# Reading the interface between a minibinder and an ATPase

The starting design is a 77-residue minibinder that lays its second helix along an ATPase from a Flavobacteriales bacterium. Its first and third helices both reach one target tyrosine, and its tail runs along a target loop. All structures and outcomes here are computed, not measured: they are a structure prediction model's presumably reasonable estimates.

Target sequence: MASKIRLPMKMVITGPECSGKTTLSKKIADYFHVKRNLEYARFYLNKLTREYKKNDLLHIAKKQLISEIDCKILDTDLITIKIWSEYKYGDCHHWIKDQIVKQQNENRVYLLCKPDIKWEADKLREHPFSRNILYELYEKELNTLNHEYYVVDKNNPIKFYKKYLD

Starting design: QPVDYENLPEPEARRRFLEHLREKRRMLAEARRAGDSPEIRARIAALESILEIMERYERERRYKEYFEGFNRYPGAN

A model of the two together, with the target as the first chain:
Amino acid sequence: MASKIRLPMKMVITGPECSGKTTLSKKIADYFHVKRNLEYARFYLNKLTREYKKNDLLHIAKKQLISEIDCKILDTDLITIKIWSEYKYGDCHHWIKDQIVKQQNENRVYLLCKPDIKWEADKLREHPFSRNILYELYEKELNTLNHEYYVVDKNNPIKFYKKYLD
Amino acid sequence: QPVDYENLPEPEARRRFLEHLREKRRMLAEARRAGDSPEIRARIAALESILEIMERYERERRYKEYFEGFNRYPGAN
């Protein structure tokens, strides 16, 4: 009477900004009635009254990691913050990189969102980053970390994602 | 006045892209001069990954494509 024991699964919706990540994560979480982790960066940066610095990304990363513990659907994770830090500053705080390495032992499945050709306005955005370059960096990082990932086809109905939730 | 990144004329897209490319090249050159440590080697690797993609964009003259959906958090410079 042995059952397979599997680490608690997390589905991570990732990809460049303006790629529909937040909308998709909300639809999946609502449809399957599971807890979703929000992107803490939006909350933190919206309240910040100064230009953010590299240490602000470390703060964001620590809060994001704590808040995702009990969630099944993640609207981004630490990989987003690493890519962001490396793109902007050329490096990333070692703590963030250490946590990402540890997360290779977790049961995470990534849904990678392609950048939308159409630009989507967001009050937190003044100028877009290069979504196409960021998409390539995301794909490279997921491959380097040997994470299971699937590129999102937005024509798929939400029920399609059930096969990745167990 | 806000820049309309979705409709940049080709010469302006090229000029802005080259500014971004030069900044990344400068950061890599600085990292290479900073010494030899695991932290510096990691920084070099990160910048080389970014530059590999950006240099391909420059060779293929994909300047407007670089700015499609280009996005920035508030408070970034």

## Trial 1

Problem: What does R56K, in helix 2, do to the starting design?

Solution: The modelled interaction gets weaker, so Arg56 stays. Arginine forms a salt bridge with target Glu136, whereas lysine finds no lasting partner and the pose shifts. Positive charge alone seems insufficient, perhaps because arginine reaches farther.

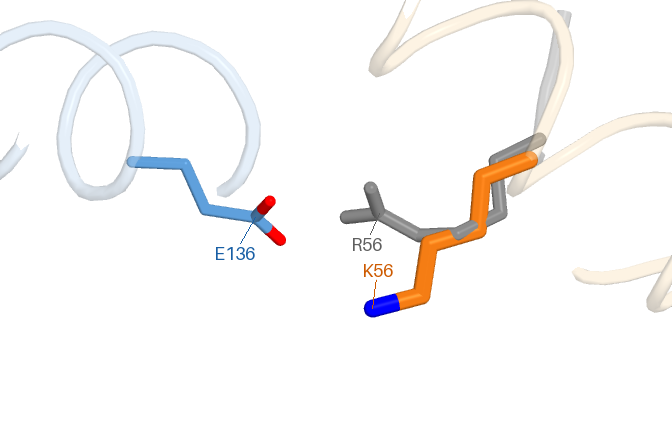
R56K beside target Glu136, with the old side chain gray, the new one orange and the target blue. Only one of the repeated predictions is pictured each time, with dashes for its possible hydrogen bonds; a bond that most other predictions lack is treated as absent in the text.

## Trial 2

Problem: How does L47I, also in helix 2, fare?

Solution: It brings a predicted gain and becomes the current lead. Both side chains rest against target Gly90, but the pose shifts. Isoleucine branches closer to the backbone, which may seat the helix better against this glycine.

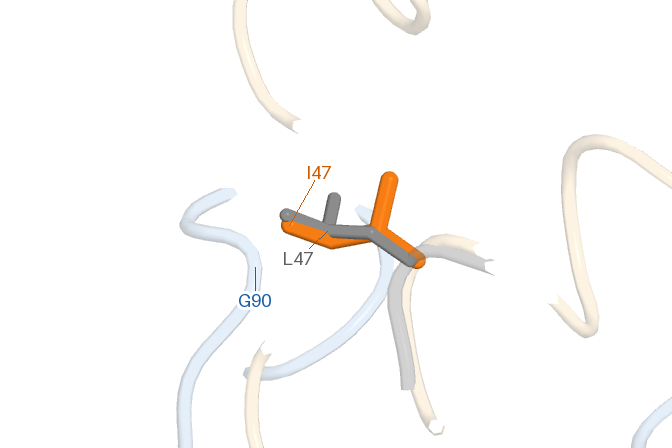
L47I beside target Gly90.

## Trial 3

Problem: What happens when Y66F removes a hydroxyl from helix 3?

Solution: The design is less likely to bind, by the model. Binder Tyr66 hydrogen-bonds to target Tyr87 and lies against target Ser130 and Ile133. Phenylalanine holds no steady contact and the binder sits differently, suggesting that the hydroxyl helps position it.

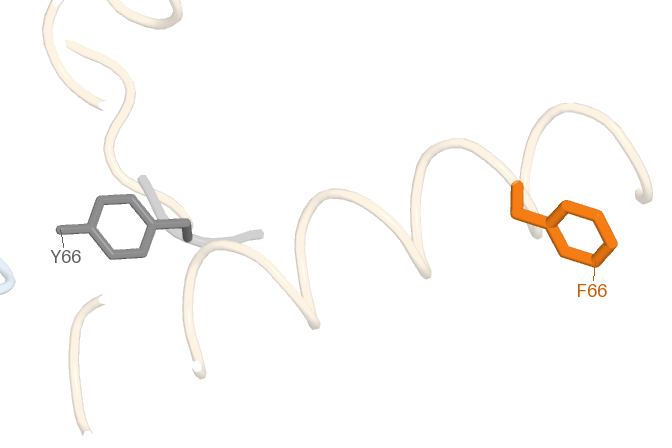
Y66F, with the old binder laid onto the new pose.

## Trial 4

Problem: What follows from E23D in helix 1 with M54Q and R56M in helix 2?

Solution: The predicted loss is large, and the model cannot place the binder reliably. In the current lead, Glu23 has no steady partner, Met54 grazes target Ile133, and Arg56 pairs with target Glu136. Uncharged methionine cannot keep that salt bridge, though any of the three mutations may contribute.

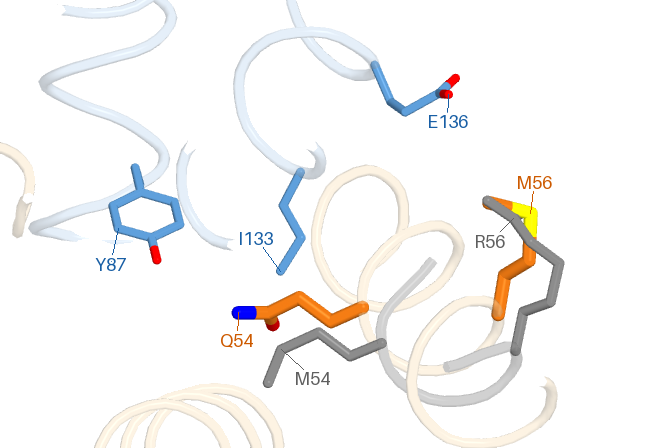
M54Q and R56M with target Tyr87, Ile133 and Glu136.

## Trial 5

Problem: How do R43K and A46T in helix 2 combine with P74F in the tail?

Solution: The modelled interaction gets stronger, and all three carry forward. Lys43 forms a salt bridge with target Asp91, which arginine only touches in the preceding lead. Thr46 keeps target Glu86 and adds Gly90. Where proline has no steady contact, Phe74 nestles against target Trp84, Tyr87 and Leu134, a hydrophobic patch suited to a ring.

The pose also shifts: binder His20, Tyr57 and Glu68 gain hydrogen bonds, while contacts with target Leu137 and Lys140 disappear. No single mutation can take the credit.

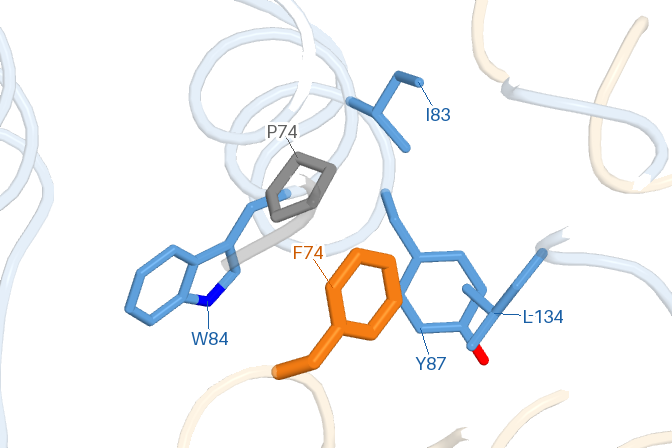
P74F with target Ile83, Trp84, Tyr87 and Leu134, the old binder laid onto the new pose.

## Trial 6

Problem: What comes of Y66N in helix 3 with Y73A and F74Y in the tail?

Solution: A predicted loss follows, with a different pose. All three positions lose their target partners, including Tyr87 for binder Tyr66, Arg42 and Leu45 for binder Tyr73, and Trp84 for binder Phe74. Removing two rings and making another more polar plausibly costs packing, but the effects cannot be separated.

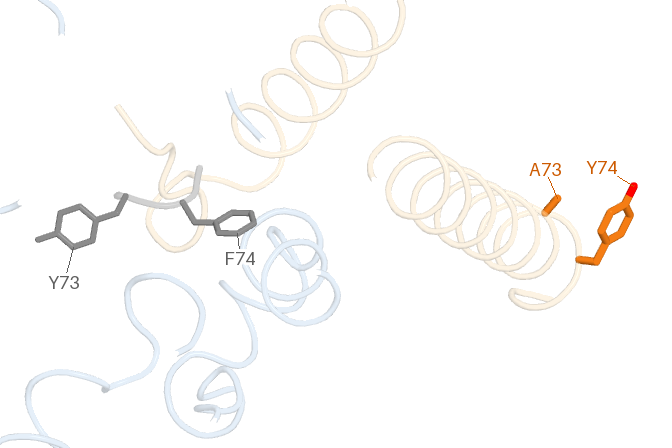
Y73A and F74Y, with the old binder laid onto the new pose.

## Trial 7

Problem: What if I47L returns leucine to helix 2?

Solution: The modelled interaction gets much weaker, so isoleucine stays. Leucine still touches target Gly90, but the pose shifts and binder His20, Tyr57 and Glu68 lose their hydrogen bonds. As in trial 2, shape here seems to steer the wider interface.

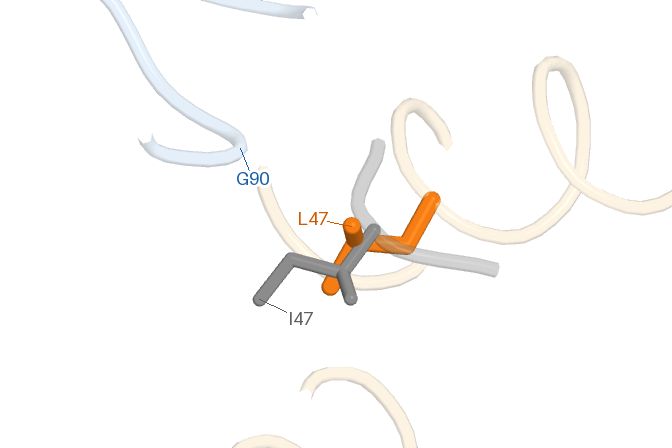
I47L beside target Gly90.

## Trial 8

Problem: How does the charge reversal E68R affect the tail?

Solution: The design is more likely to bind, by the model, and becomes the current lead. Arg68 keeps the backbone hydrogen bond to target Asn132 but drops glutamate's contact with target Trp119. Elsewhere, binder Glu60 gains a salt bridge with target Arg131, and binder Asn77 meets target Glu51. The benefit may therefore be indirect.

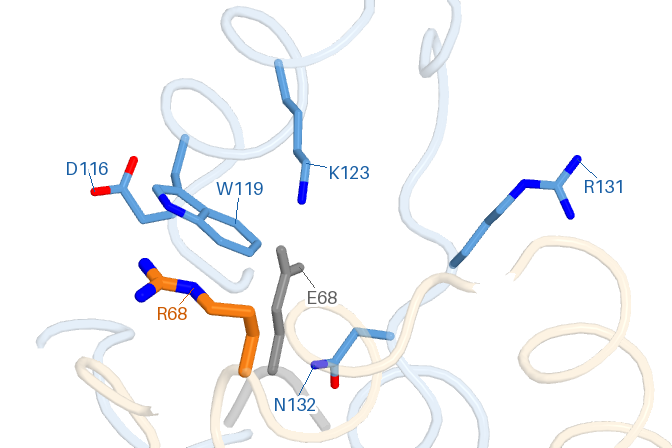
E68R with target Asp116, Trp119, Lys123, Arg131 and Asn132.

## Trial 9

Problem: What do I47V and E60D in helix 2 do alongside F70M in the tail?

Solution: They bring a large predicted loss, with no dependable pose. In the current lead, Ile47 touches target Gly90, Glu60 pairs with target Arg131, and Phe70 lies among target Trp84, Tyr87, Ile133 and Leu134. The two shorter side chains, the missing ring, or all three could be responsible.

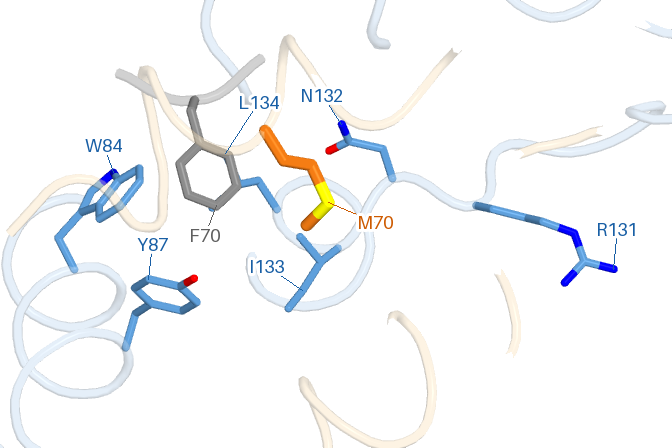
F70M laid onto the earlier pose, with target Trp84, Tyr87, Arg131, Asn132, Ile133 and Leu134.

## Trial 10

Problem: How does Y57W in helix 2 fare with the loop mutations R62L and N71P?

Solution: By the model, binding becomes far less likely. Trp57 trades tyrosine's hydrogen bonds to the backbone of target Arg131 and Asn132 for one to target Glu136. Position 62 has no steady contact either way, while Pro71 keeps target Glu17 and adds Trp84 and Leu134. The lost bonds or proline's stiffness may outweigh the added packing.

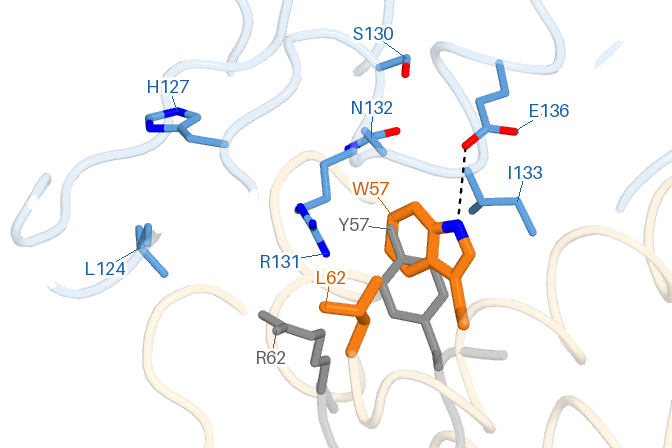
Y57W and R62L with nearby target residues, including Arg131, Asn132 and Glu136.

## Trial 11

Problem: What happens when F70K puts a charge in the tail?

Solution: The modelled interaction weakens sharply. Phenylalanine covers target Trp84, Tyr87, Ile133 and Leu134, while lysine settles on nothing and the pose changes. This hydrophobic patch probably offers a charged group little in exchange for its surrounding water.

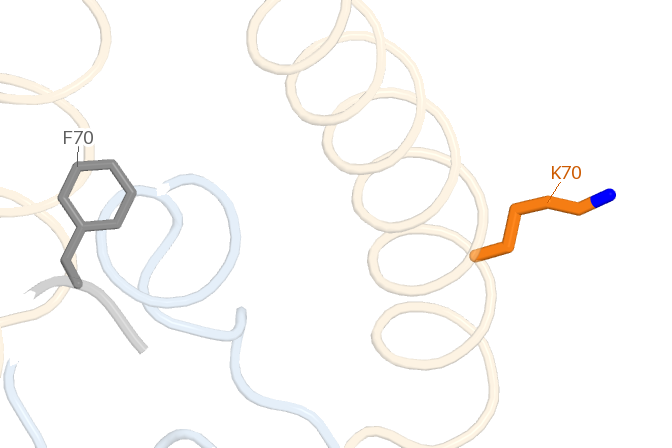
F70K, with the old binder laid onto the new pose.

## Trial 12

Problem: What does E6K do in the binder's opening loop?

Solution: It causes a large predicted loss. Neither residue holds a steady target contact, so direct contacts do not explain it. The pose shifts, and binder Glu60 and Arg68 lose their bonds to target Arg131 and Asn132, possibly through a longer-range charge effect.

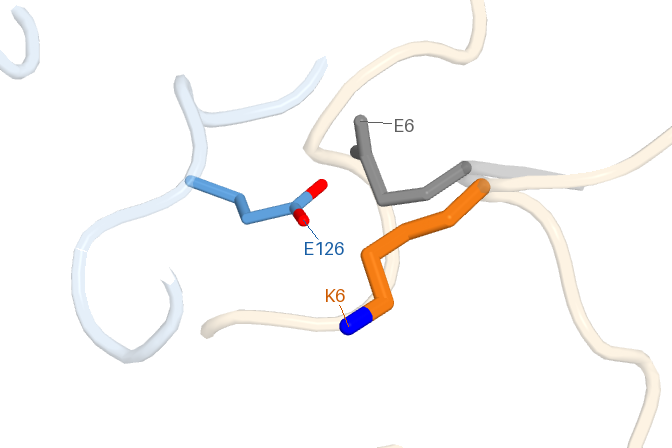
E6K with target Glu126, the old binder laid onto the new pose.

## Trial 13

Problem: What results from K24V in helix 1, K43S in helix 2 and Y73V in the tail?

Solution: The model finds binding much less likely and offers no trustworthy pose. Valine cannot reproduce Lys24's hydrogen bond to the backbone of target Tyr87, nor serine Lys43's salt bridge with target Asp91. Position 73 also gives up the ring that lies on target Arg42, Leu45 and Asn46. Each mutation's share is unknown.

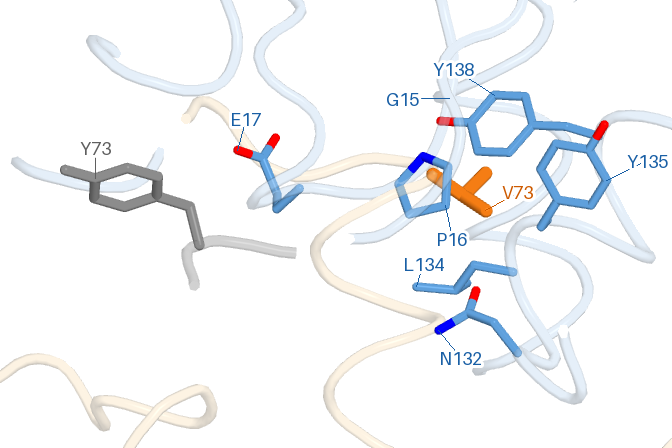
Y73V laid onto the earlier pose, with target residues including Pro16, Glu17 and Leu134.

## Trial 14

Problem: How does Y57T, in helix 2, compare with the current lead?

Solution: Its modelled interaction is far weaker. Tyrosine hydrogen-bonds to the backbone of target Arg131 and Asn132, while threonine merely brushes target Ile133 in a different pose. It too has a hydroxyl, but probably lacks the reach.

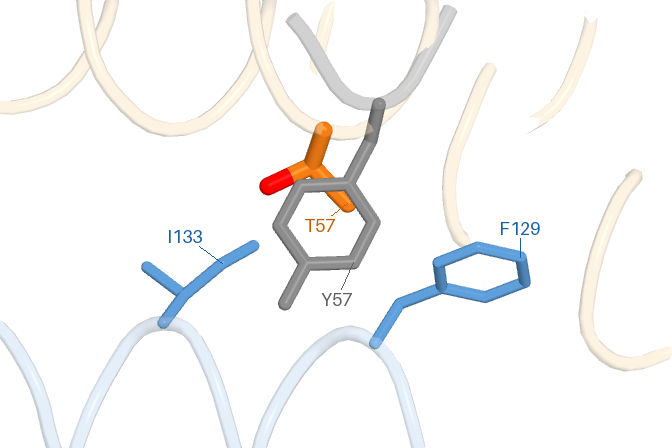
Y57T with target Phe129 and Ile133, the old binder laid onto the new pose.

## Trial 15

Problem: What does Y73S do in the tail?

Solution: The result is a predicted loss. Serine keeps none of tyrosine's contacts with target Arg42, Leu45 and Asn46, and the binder sits differently. A broad ring seems to suit this target helix, consistent with the trials that include alanine or valine here.

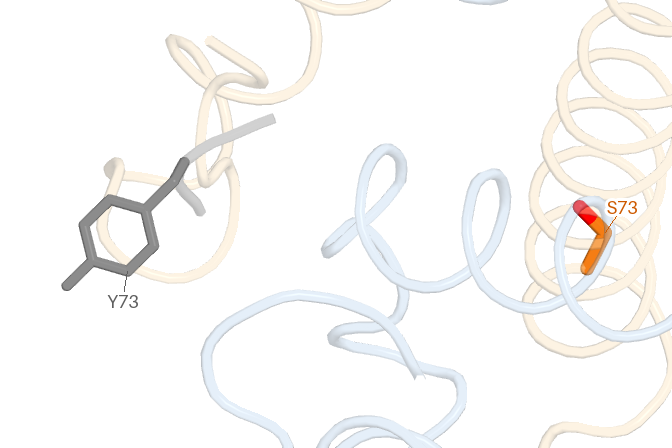
Y73S, with the old binder laid onto the new pose.

## What this target wants

The best design comes from trial 8 and carries R43K, A46T, L47I, E68R and P74F. Its interface is confidently predicted, and by the model it is far more likely to bind than the start.

Final design: QPVDYENLPEPEARRRFLEHLREKRRMLAEARRAGDSPEIRAKIATIESILEIMERYERERRYKEYFRGFNRYFGAN

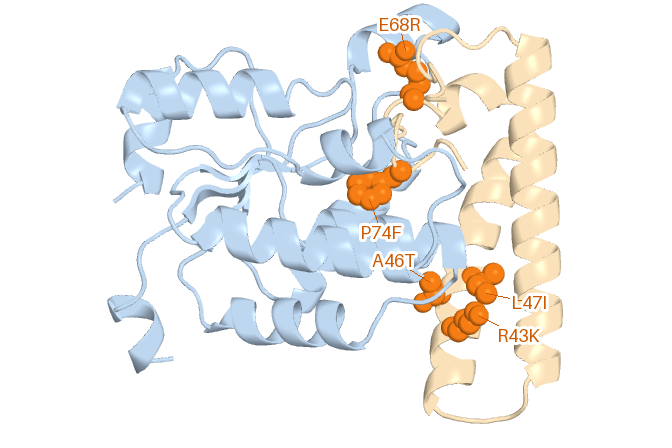
The final complex, with the target pale blue, the binder pale orange and the mutated side chains as orange spheres.

The predictions favor an aromatic binder tail: Phe70 on the hydrophobic patch around target Trp84 and Leu134, Tyr73 against target Arg42 and Leu45, and Phe74, which ends up on target Leu57, Thr80 and Trp84. They also favor tyrosines at binder positions 57 and 66, hydrogen-bonding to the target's Arg131–Asn132 backbone and Tyr87, respectively.

In binder helix 2, the model prefers isoleucine at 47 against target Gly90 and arginine at 56 facing target Glu136. Binder Lys24, Lys43 and Glu60 add polar links, though none is tested alone. The predictions argue against shrinking the rings, placing lysine at 70 or reversing the charge of binder Glu6. Even conservative swaps such as R56K, Y66F and I47L can move the binder and weaken the modelled interaction.